# Nanobody substitutions against a rice small heat shock protein

The target was the sHSP domain of the 21.9 kDa heat shock protein from Oryza sativa subsp. japonica.

Target sequence: EPAAVALARCDWKETPEAHVVTVDVPGVRRGDVRVEVDEASRVLRVSGERRRAGAAEEEEGERDGVRWHRAERAAGRFWRRFRMPPGADVGRVAARLDDGVLTVTVPKVPGHRGREPRVVAID

Starting nanobody, numbered sequentially along the chain: QWQLVESGGGLVQAGGSLRLSCTASGFTVSTVWIGWYRQTAGNEREWVAIIYPSGSTSYADSVKGRFTISRDNAKNTVYLQMNSLKPEDTAVYYCAARDPYSGKKSWGQGTPVTVSS

The predicted pose of the binder on its target:
Amino acid sequence: EPAAVALARCDWKETPEAHVVTVDVPGVRRGDVRVEVDEASRVLRVSGERRRAGAAEEEEGERDGVRWHRAERAAGRFWRRFRMPPGADVGRVAARLDDGVLTVTVPKVPGHRGREPRVVAID
Amino acid sequence: QWQLVESGGGLVQAGGSLRLSCTASGFTVSTVWIGWYRQTAGNEREWVAIIYPSGSTSYADSVKGRFTISRDNAKNTVYLQMNSLKPEDTAVYYCAARDPYSGKKSWGQGTPVTVSS
């Protein structure tokens, strides 16, 4: 599968309450995208498939007179993987697909306390 | 537009029980992270309990086994049942909700709870 299709564009931000991952999945149906979490490794995996627009691979027949002047939309399988830090509660991942954007939210463990950075002496 | 109204606070003897209510308007409580925080004078707000859209709950260590959060979707209301109350539980209790996807948040105005020794 093409590497560009395999690496869907995404953002990952951390707020005080959650890790939020947004993945651009234009034209991807809910049944063609998958969100998995491995709680032991703390890895969040998003995968799916983009169907090629206007393609009749399923033998609907080609339309007579169709000419492609440009075909740049992404197609094929994709995935992204994110390793969640210790403060993320990977047992409570939530995901919603809306308007071609998949939003995956991982709550942070409530009451998790950050540590003050350690200053290392330079010799 | 999001509004949360707490009620049920008051004065109670140590060892007693109290139930707080939080009624929401402008959104559905089953679609958000919603829970309880508390604040004593001069201190930061402390998380107490939370209920997620799935119905899963989590509690601060200081209240585990004594407090129970629950949700009544028909009344669009979240409850905090507080049992075996201690003087250390004295605080103003706040209800707070957050949309897990947009990050929109709202706080109630608080309901004071006093536990006498």

All structures and binding effects described here came from computation, and none was measured.

## The CDR3 loop

Round 1 put Y101W into the nanobody's CDR3, and the prediction was that the target would be held more weakly. Neither this variant nor the starting design could be placed reliably on the target, so contacts could not explain the cost of the larger ring. The starting design remained the template, the best sequence so far and the base for the next substitution.

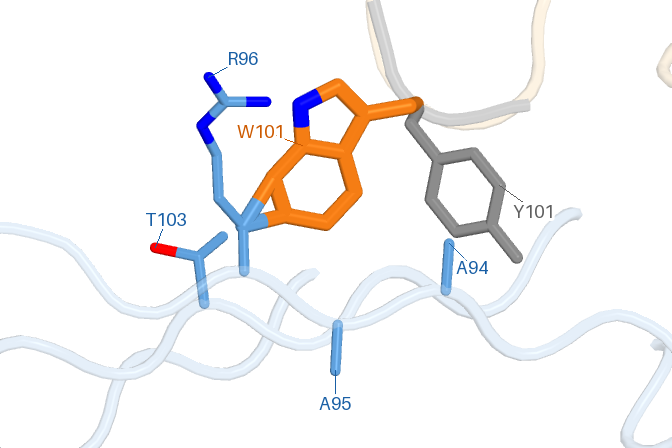
Y101W, with the old binder laid onto the new pose, showing the old side chain in gray, the new one in orange and target Ala94, Ala95, Arg96 and Thr103 in blue. Here and below, any dashes link polar atoms that lie close in one sampled model; the text counts only contacts that most of the models share.

Round 2 combined Y101S and K105R, which weakened the predicted association relative to the template. Serine removed an aromatic ring while arginine kept a positive charge, but with no dependable pose and two changes at once, neither could be singled out.

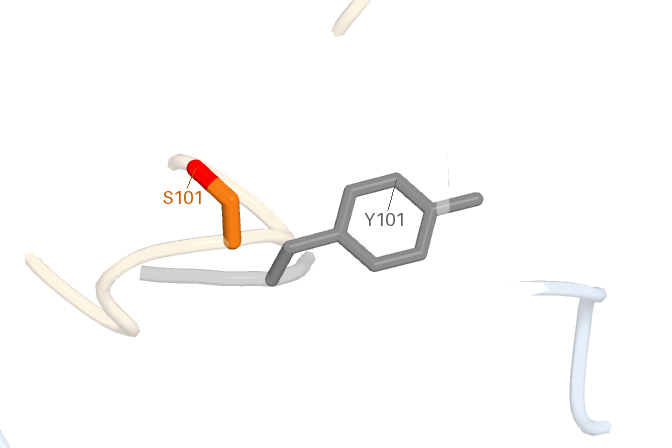
Y101S, with the old binder laid onto the new pose and no target residue near enough to draw.

For G103L in round 3, the computed change in binding was an increase. The nanobody now settled into a credible pose, with its Leu103 against Thr15 on a target strand. Leucine probably supplied nonpolar surface that glycine lacked, and it may also have restrained the loop. This variant became the template.

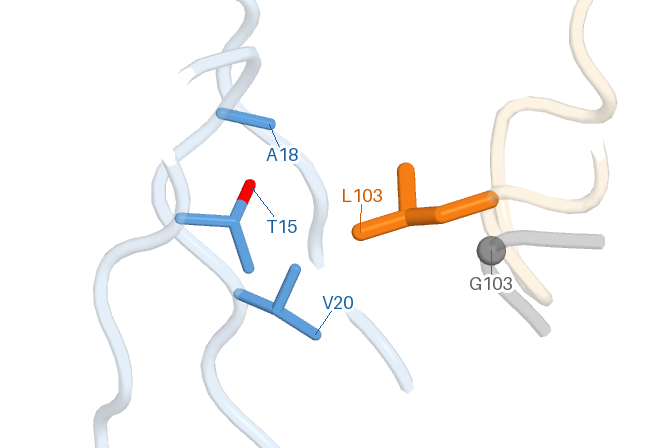
G103L beside target Thr15, Ala18 and Val20.

Round 4 tried Y101W on the new template, and modelled binding was far weaker. The binder's Tyr101 had lain against target Ala94, Ala95, Arg96 and Thr103, with a hydrogen bond to the Ala95 backbone. With tryptophan, no reliable pose remained. The bulkier indole has no hydroxyl and probably could not reproduce that fit against the strands.

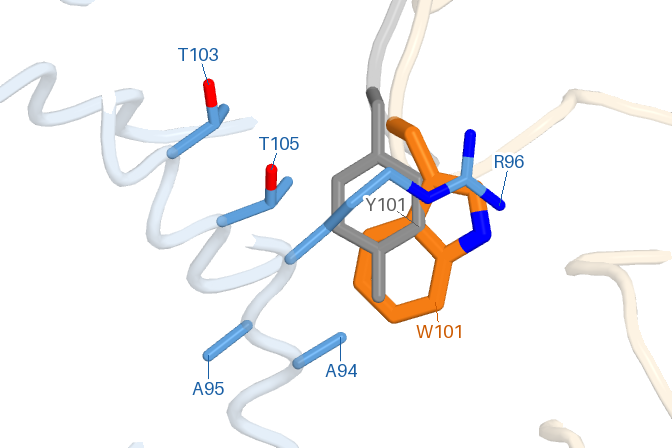
Y101W beside target Ala94, Ala95, Arg96, Thr103 and Thr105.

In round 5, the predicted consequence of L103F was greatly weakened binding. Leucine had rested on target Thr15, whereas the phenylalanine variant had no well-defined placement. Hydrophobicity alone seemed insufficient here, and a rigid ring may have suited the space less well than a branched aliphatic chain.

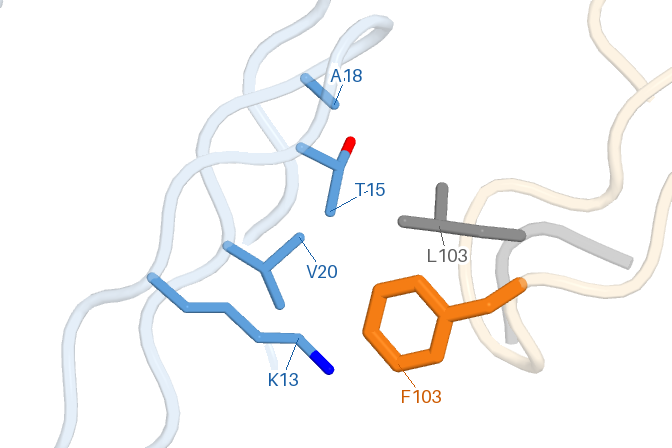
L103F beside target Lys13, Thr15, Ala18 and Val20.

## CDR2 position 58 and the residues facing the target's strands

Compared with the template, the binder carrying S58N in round 6 showed a loss of predicted affinity. Its Ser58 had hydrogen-bonded to Arg92 in a target loop, and with asparagine the pose became uncertain. An amide can also form hydrogen bonds, but perhaps not with the geometry of that short hydroxyl.

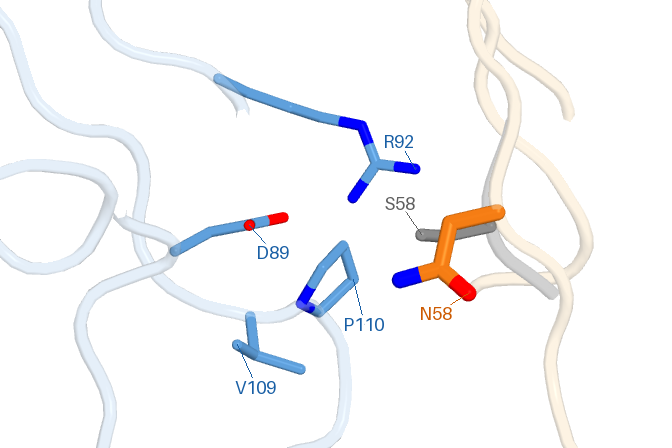
S58N beside target Asp89, Arg92, Val109 and Pro110.

With W33Y and Y101Q together in round 7, the target was expected to be held far more weakly. Trp33 in CDR1 had covered target Ala18, Thr105 and Pro107, while the binder's Tyr101 had occupied the patch around target Ala95. The variant could not be placed with confidence. Shrinking one aromatic side chain and removing another plausibly cost packing, though their shares could not be separated.

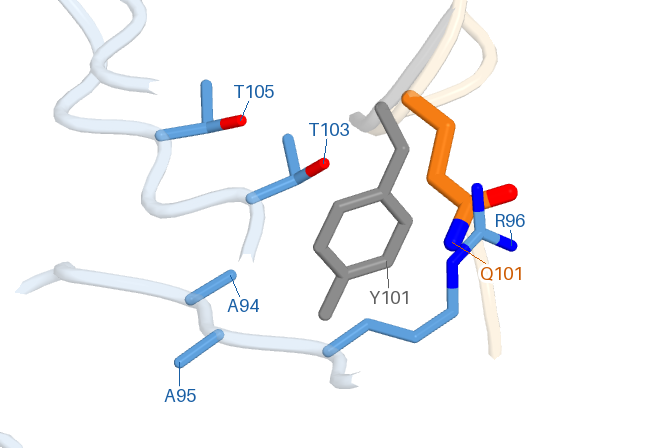
Y101Q laid onto the earlier design's pose, with target Ala94, Ala95, Arg96, Thr103 and Thr105.

In round 8, Y101T alone sharply weakened the modelled association relative to the template, and no settled pose survived. Threonine kept a hydroxyl, but was probably too short to bring it to the backbone of target Ala95 or to cover the surrounding surface as tyrosine had.

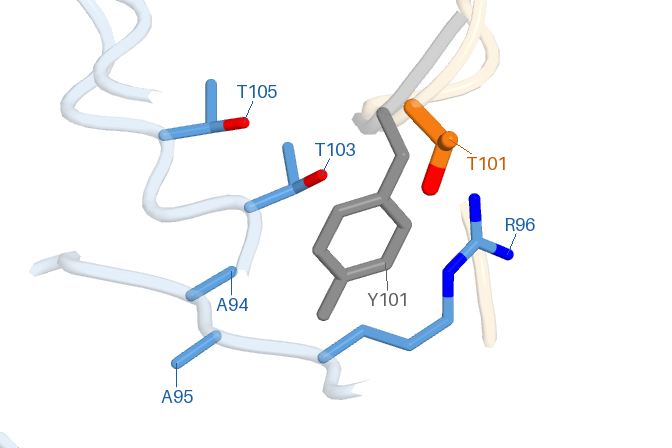
Y101T laid onto the earlier design's pose, with target Ala94, Ala95, Arg96, Thr103 and Thr105.

Round 9 paired S58Q with Y101D, and computed binding decreased steeply. The template's serine had bonded to target Arg92 and its tyrosine to target Ala95, but the variant gave no trustworthy arrangement. Any attraction between the new aspartate and target Arg96 apparently fell short of offsetting the two changes. The template still carried only G103L.

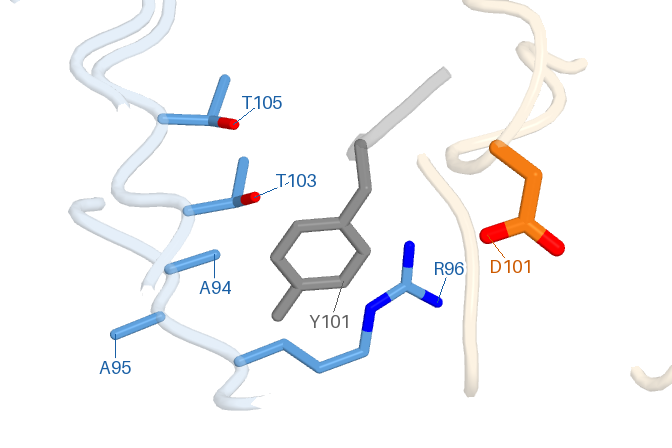
Y101D laid onto the earlier design's pose, with target Ala94, Ala95, Arg96, Thr103 and Thr105.

## The target's charged loops and the neighbouring surface

Round 10 introduced S58R and R98F, and the predicted result was stronger binding. The binder's Arg58 exchanged serine's hydrogen bond for a salt bridge with target Asp89 and packing against Arg92 and Val109, despite the nearby positive charge of Arg92. In CDR3, Phe98 gave up arginine's salt bridge to target Glu17 but still lay against that residue.

Elsewhere, the binder's Trp33 and Lys105 gained packing against target Glu17 and its Pro100 against target Thr105, while its Leu103 left target Thr15. Neither substitution could take sole credit, and both entered the template.

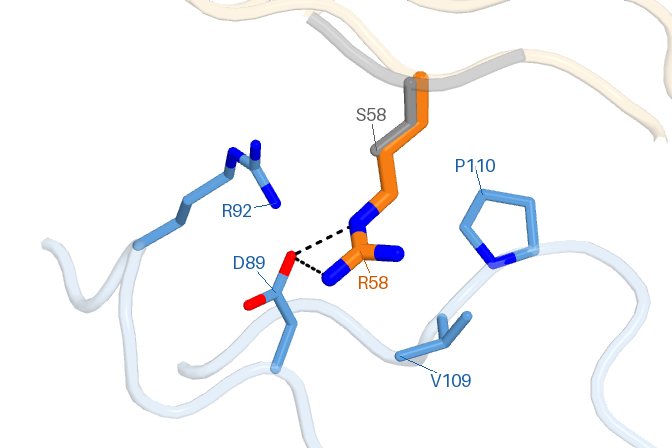
S58R beside target Asp89, Arg92, Val109 and Pro110.

Round 11 assessed K105H, whose predicted binding was far weaker than the template's. Lys105 in CDR3 had both leaned on target Glu17 and formed a salt bridge with it, and the histidine variant lacked a reliable pose. Histidine is shorter and mostly uncharged at neutral pH, which likely made it a poor partner for the carboxylate.

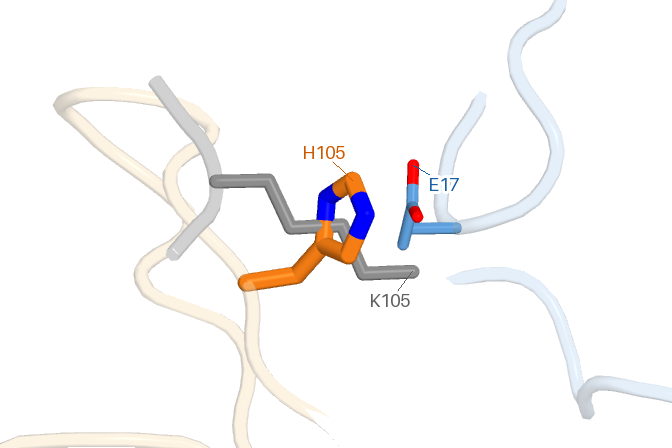
K105H beside target Glu17.

The consequence of W33R in round 12 was much weaker computed binding. The binder's Trp33 had spanned target Glu17, Ala18, Thr105 and Pro107, and with arginine the placement became uncertain. Although Glu17 offered an opposite charge, this patch seemed to need the broad, flat face of an indole more.

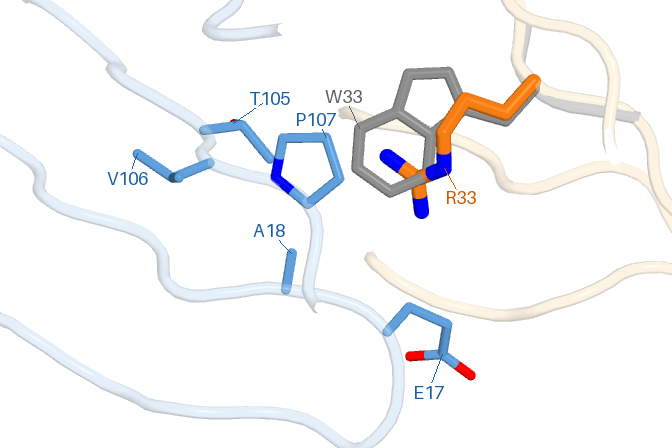
W33R laid onto the earlier design's pose, with target Glu17, Ala18, Thr105, Val106 and Pro107.

Against the template, the R58Q binder of round 13 showed a large loss of predicted affinity. Glutamine still touched target Arg92, but made only a hydrogen bond to Asp89 and no longer reached Val109. The binder's Tyr101 also lost its hydrogen bond to target Ala95. This suggested that arginine's charge and reach outweighed any repulsion from Arg92 and helped seat the wider interface.

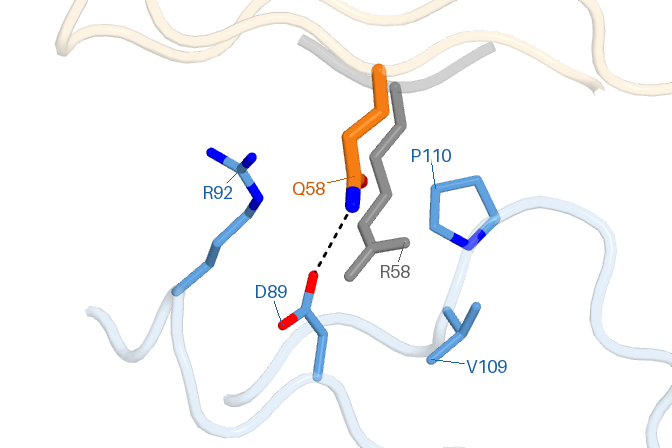
R58Q beside target Asp89, Arg92, Val109 and Pro110.

## CDR2 positions 52 and 53 and the base of CDR3

Round 14 combined Y52A and F98N, and the target was predicted to be held much more weakly. The binder's Tyr52 had packed against target Arg92 and Pro107, and its Phe98 against target Glu17. Without the two rings there was no convincing pose. Lost packing was a likely cause, although it could not be assigned to either site alone.

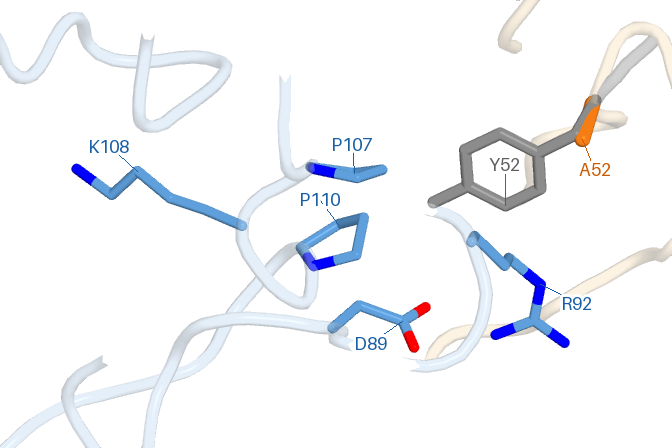
Y52A laid onto the earlier design's pose, with target Asp89, Arg92, Pro107, Lys108 and Pro110.

In round 15, F98K greatly weakened the computed association relative to the template. Lysine kept contact with target Glu17 and even added a salt bridge, but the binder's Trp33 lost its packing against Glu17, as did its Pro100 against target Thr105. Both contacts had also been absent with arginine at 98, so phenylalanine may have supported the loop better than a flexible cation. An extra salt bridge did not guarantee a better interface.

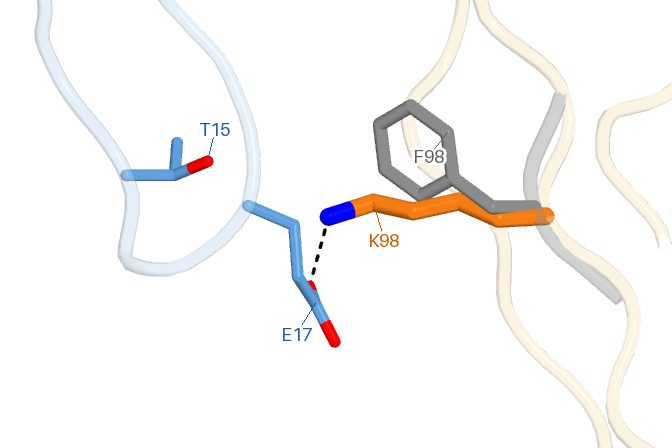
F98K beside target Thr15 and Glu17.

For P53N in round 16, predicted binding increased. The binder's Pro53 had made no consistent target contact, Asn53 only grazed target Ala94, and the binder's Trp33 lost its contact with target Glu17. The contacts therefore did not explain the gain, though replacing proline may have relaxed the CDR2 backbone. The substitution was kept.

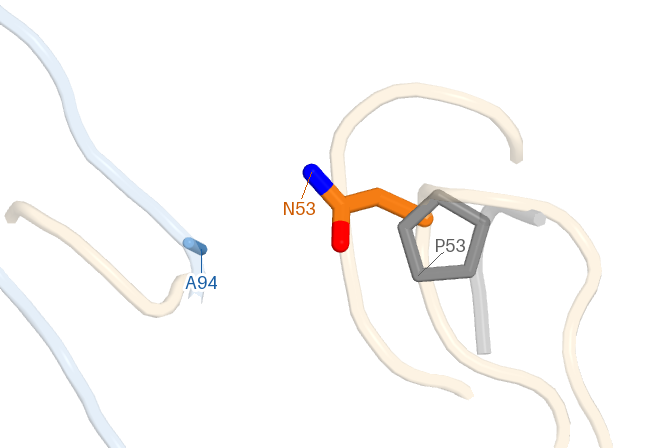
P53N beside target Ala94.

## The whole interface

The best design overall carried P53N, S58R, R98F and G103L. Its predicted binding was far better than that of the starting nanobody, and its interface was modelled with moderate confidence.

Final sequence: QWQLVESGGGLVQAGGSLRLSCTASGFTVSTVWIGWYRQTAGNEREWVAIIYNSGSTRYADSVKGRFTISRDNAKNTVYLQMNSLKPEDTAVYYCAAFDPYSLKKSWGQGTPVTVSS

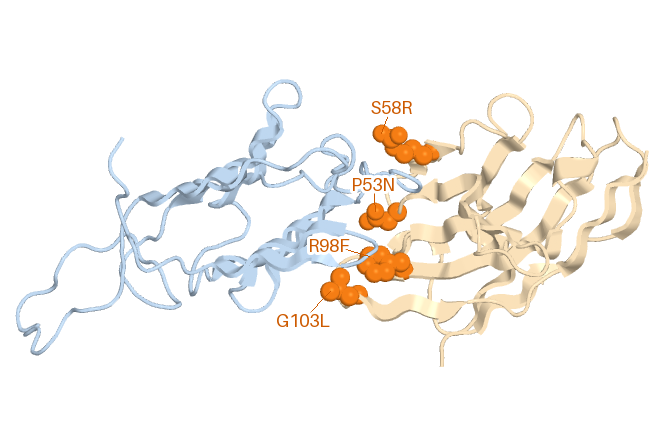
The final complex, with the target in pale blue, the binder in pale orange and the side chains that differ from the start as orange spheres.

The predictions favored a binder that laid aromatic side chains over the target's strands. Tyr101 covered target Ala94 to Arg96 and Thr103 and bonded to the Ala95 backbone, while Trp33 covered target Ala18, Thr105 and Pro107. The binder's Tyr52, never changed alone, added packing against target Arg92 and Pro107. Its Ser56 and Thr57 bonded to target Arg92, and its Trp47 and Pro100 added packing, but these four were never varied.

At the target's acidic loop residues, the predictions favored long cationic partners: Arg58 for Asp89 and Lys105 for Glu17, with phenylalanine rather than another lysine at binder position 98. They also preferred leucine to glycine or phenylalanine at binder position 103, where it finally rested on target Val20, and asparagine to proline at 53. The changes to avoid were replacing the binder's Tyr101 or Trp33, shortening and neutralizing its Arg58 or Lys105, and trading aromatic packing for a charge merely because an opposite charge lay nearby.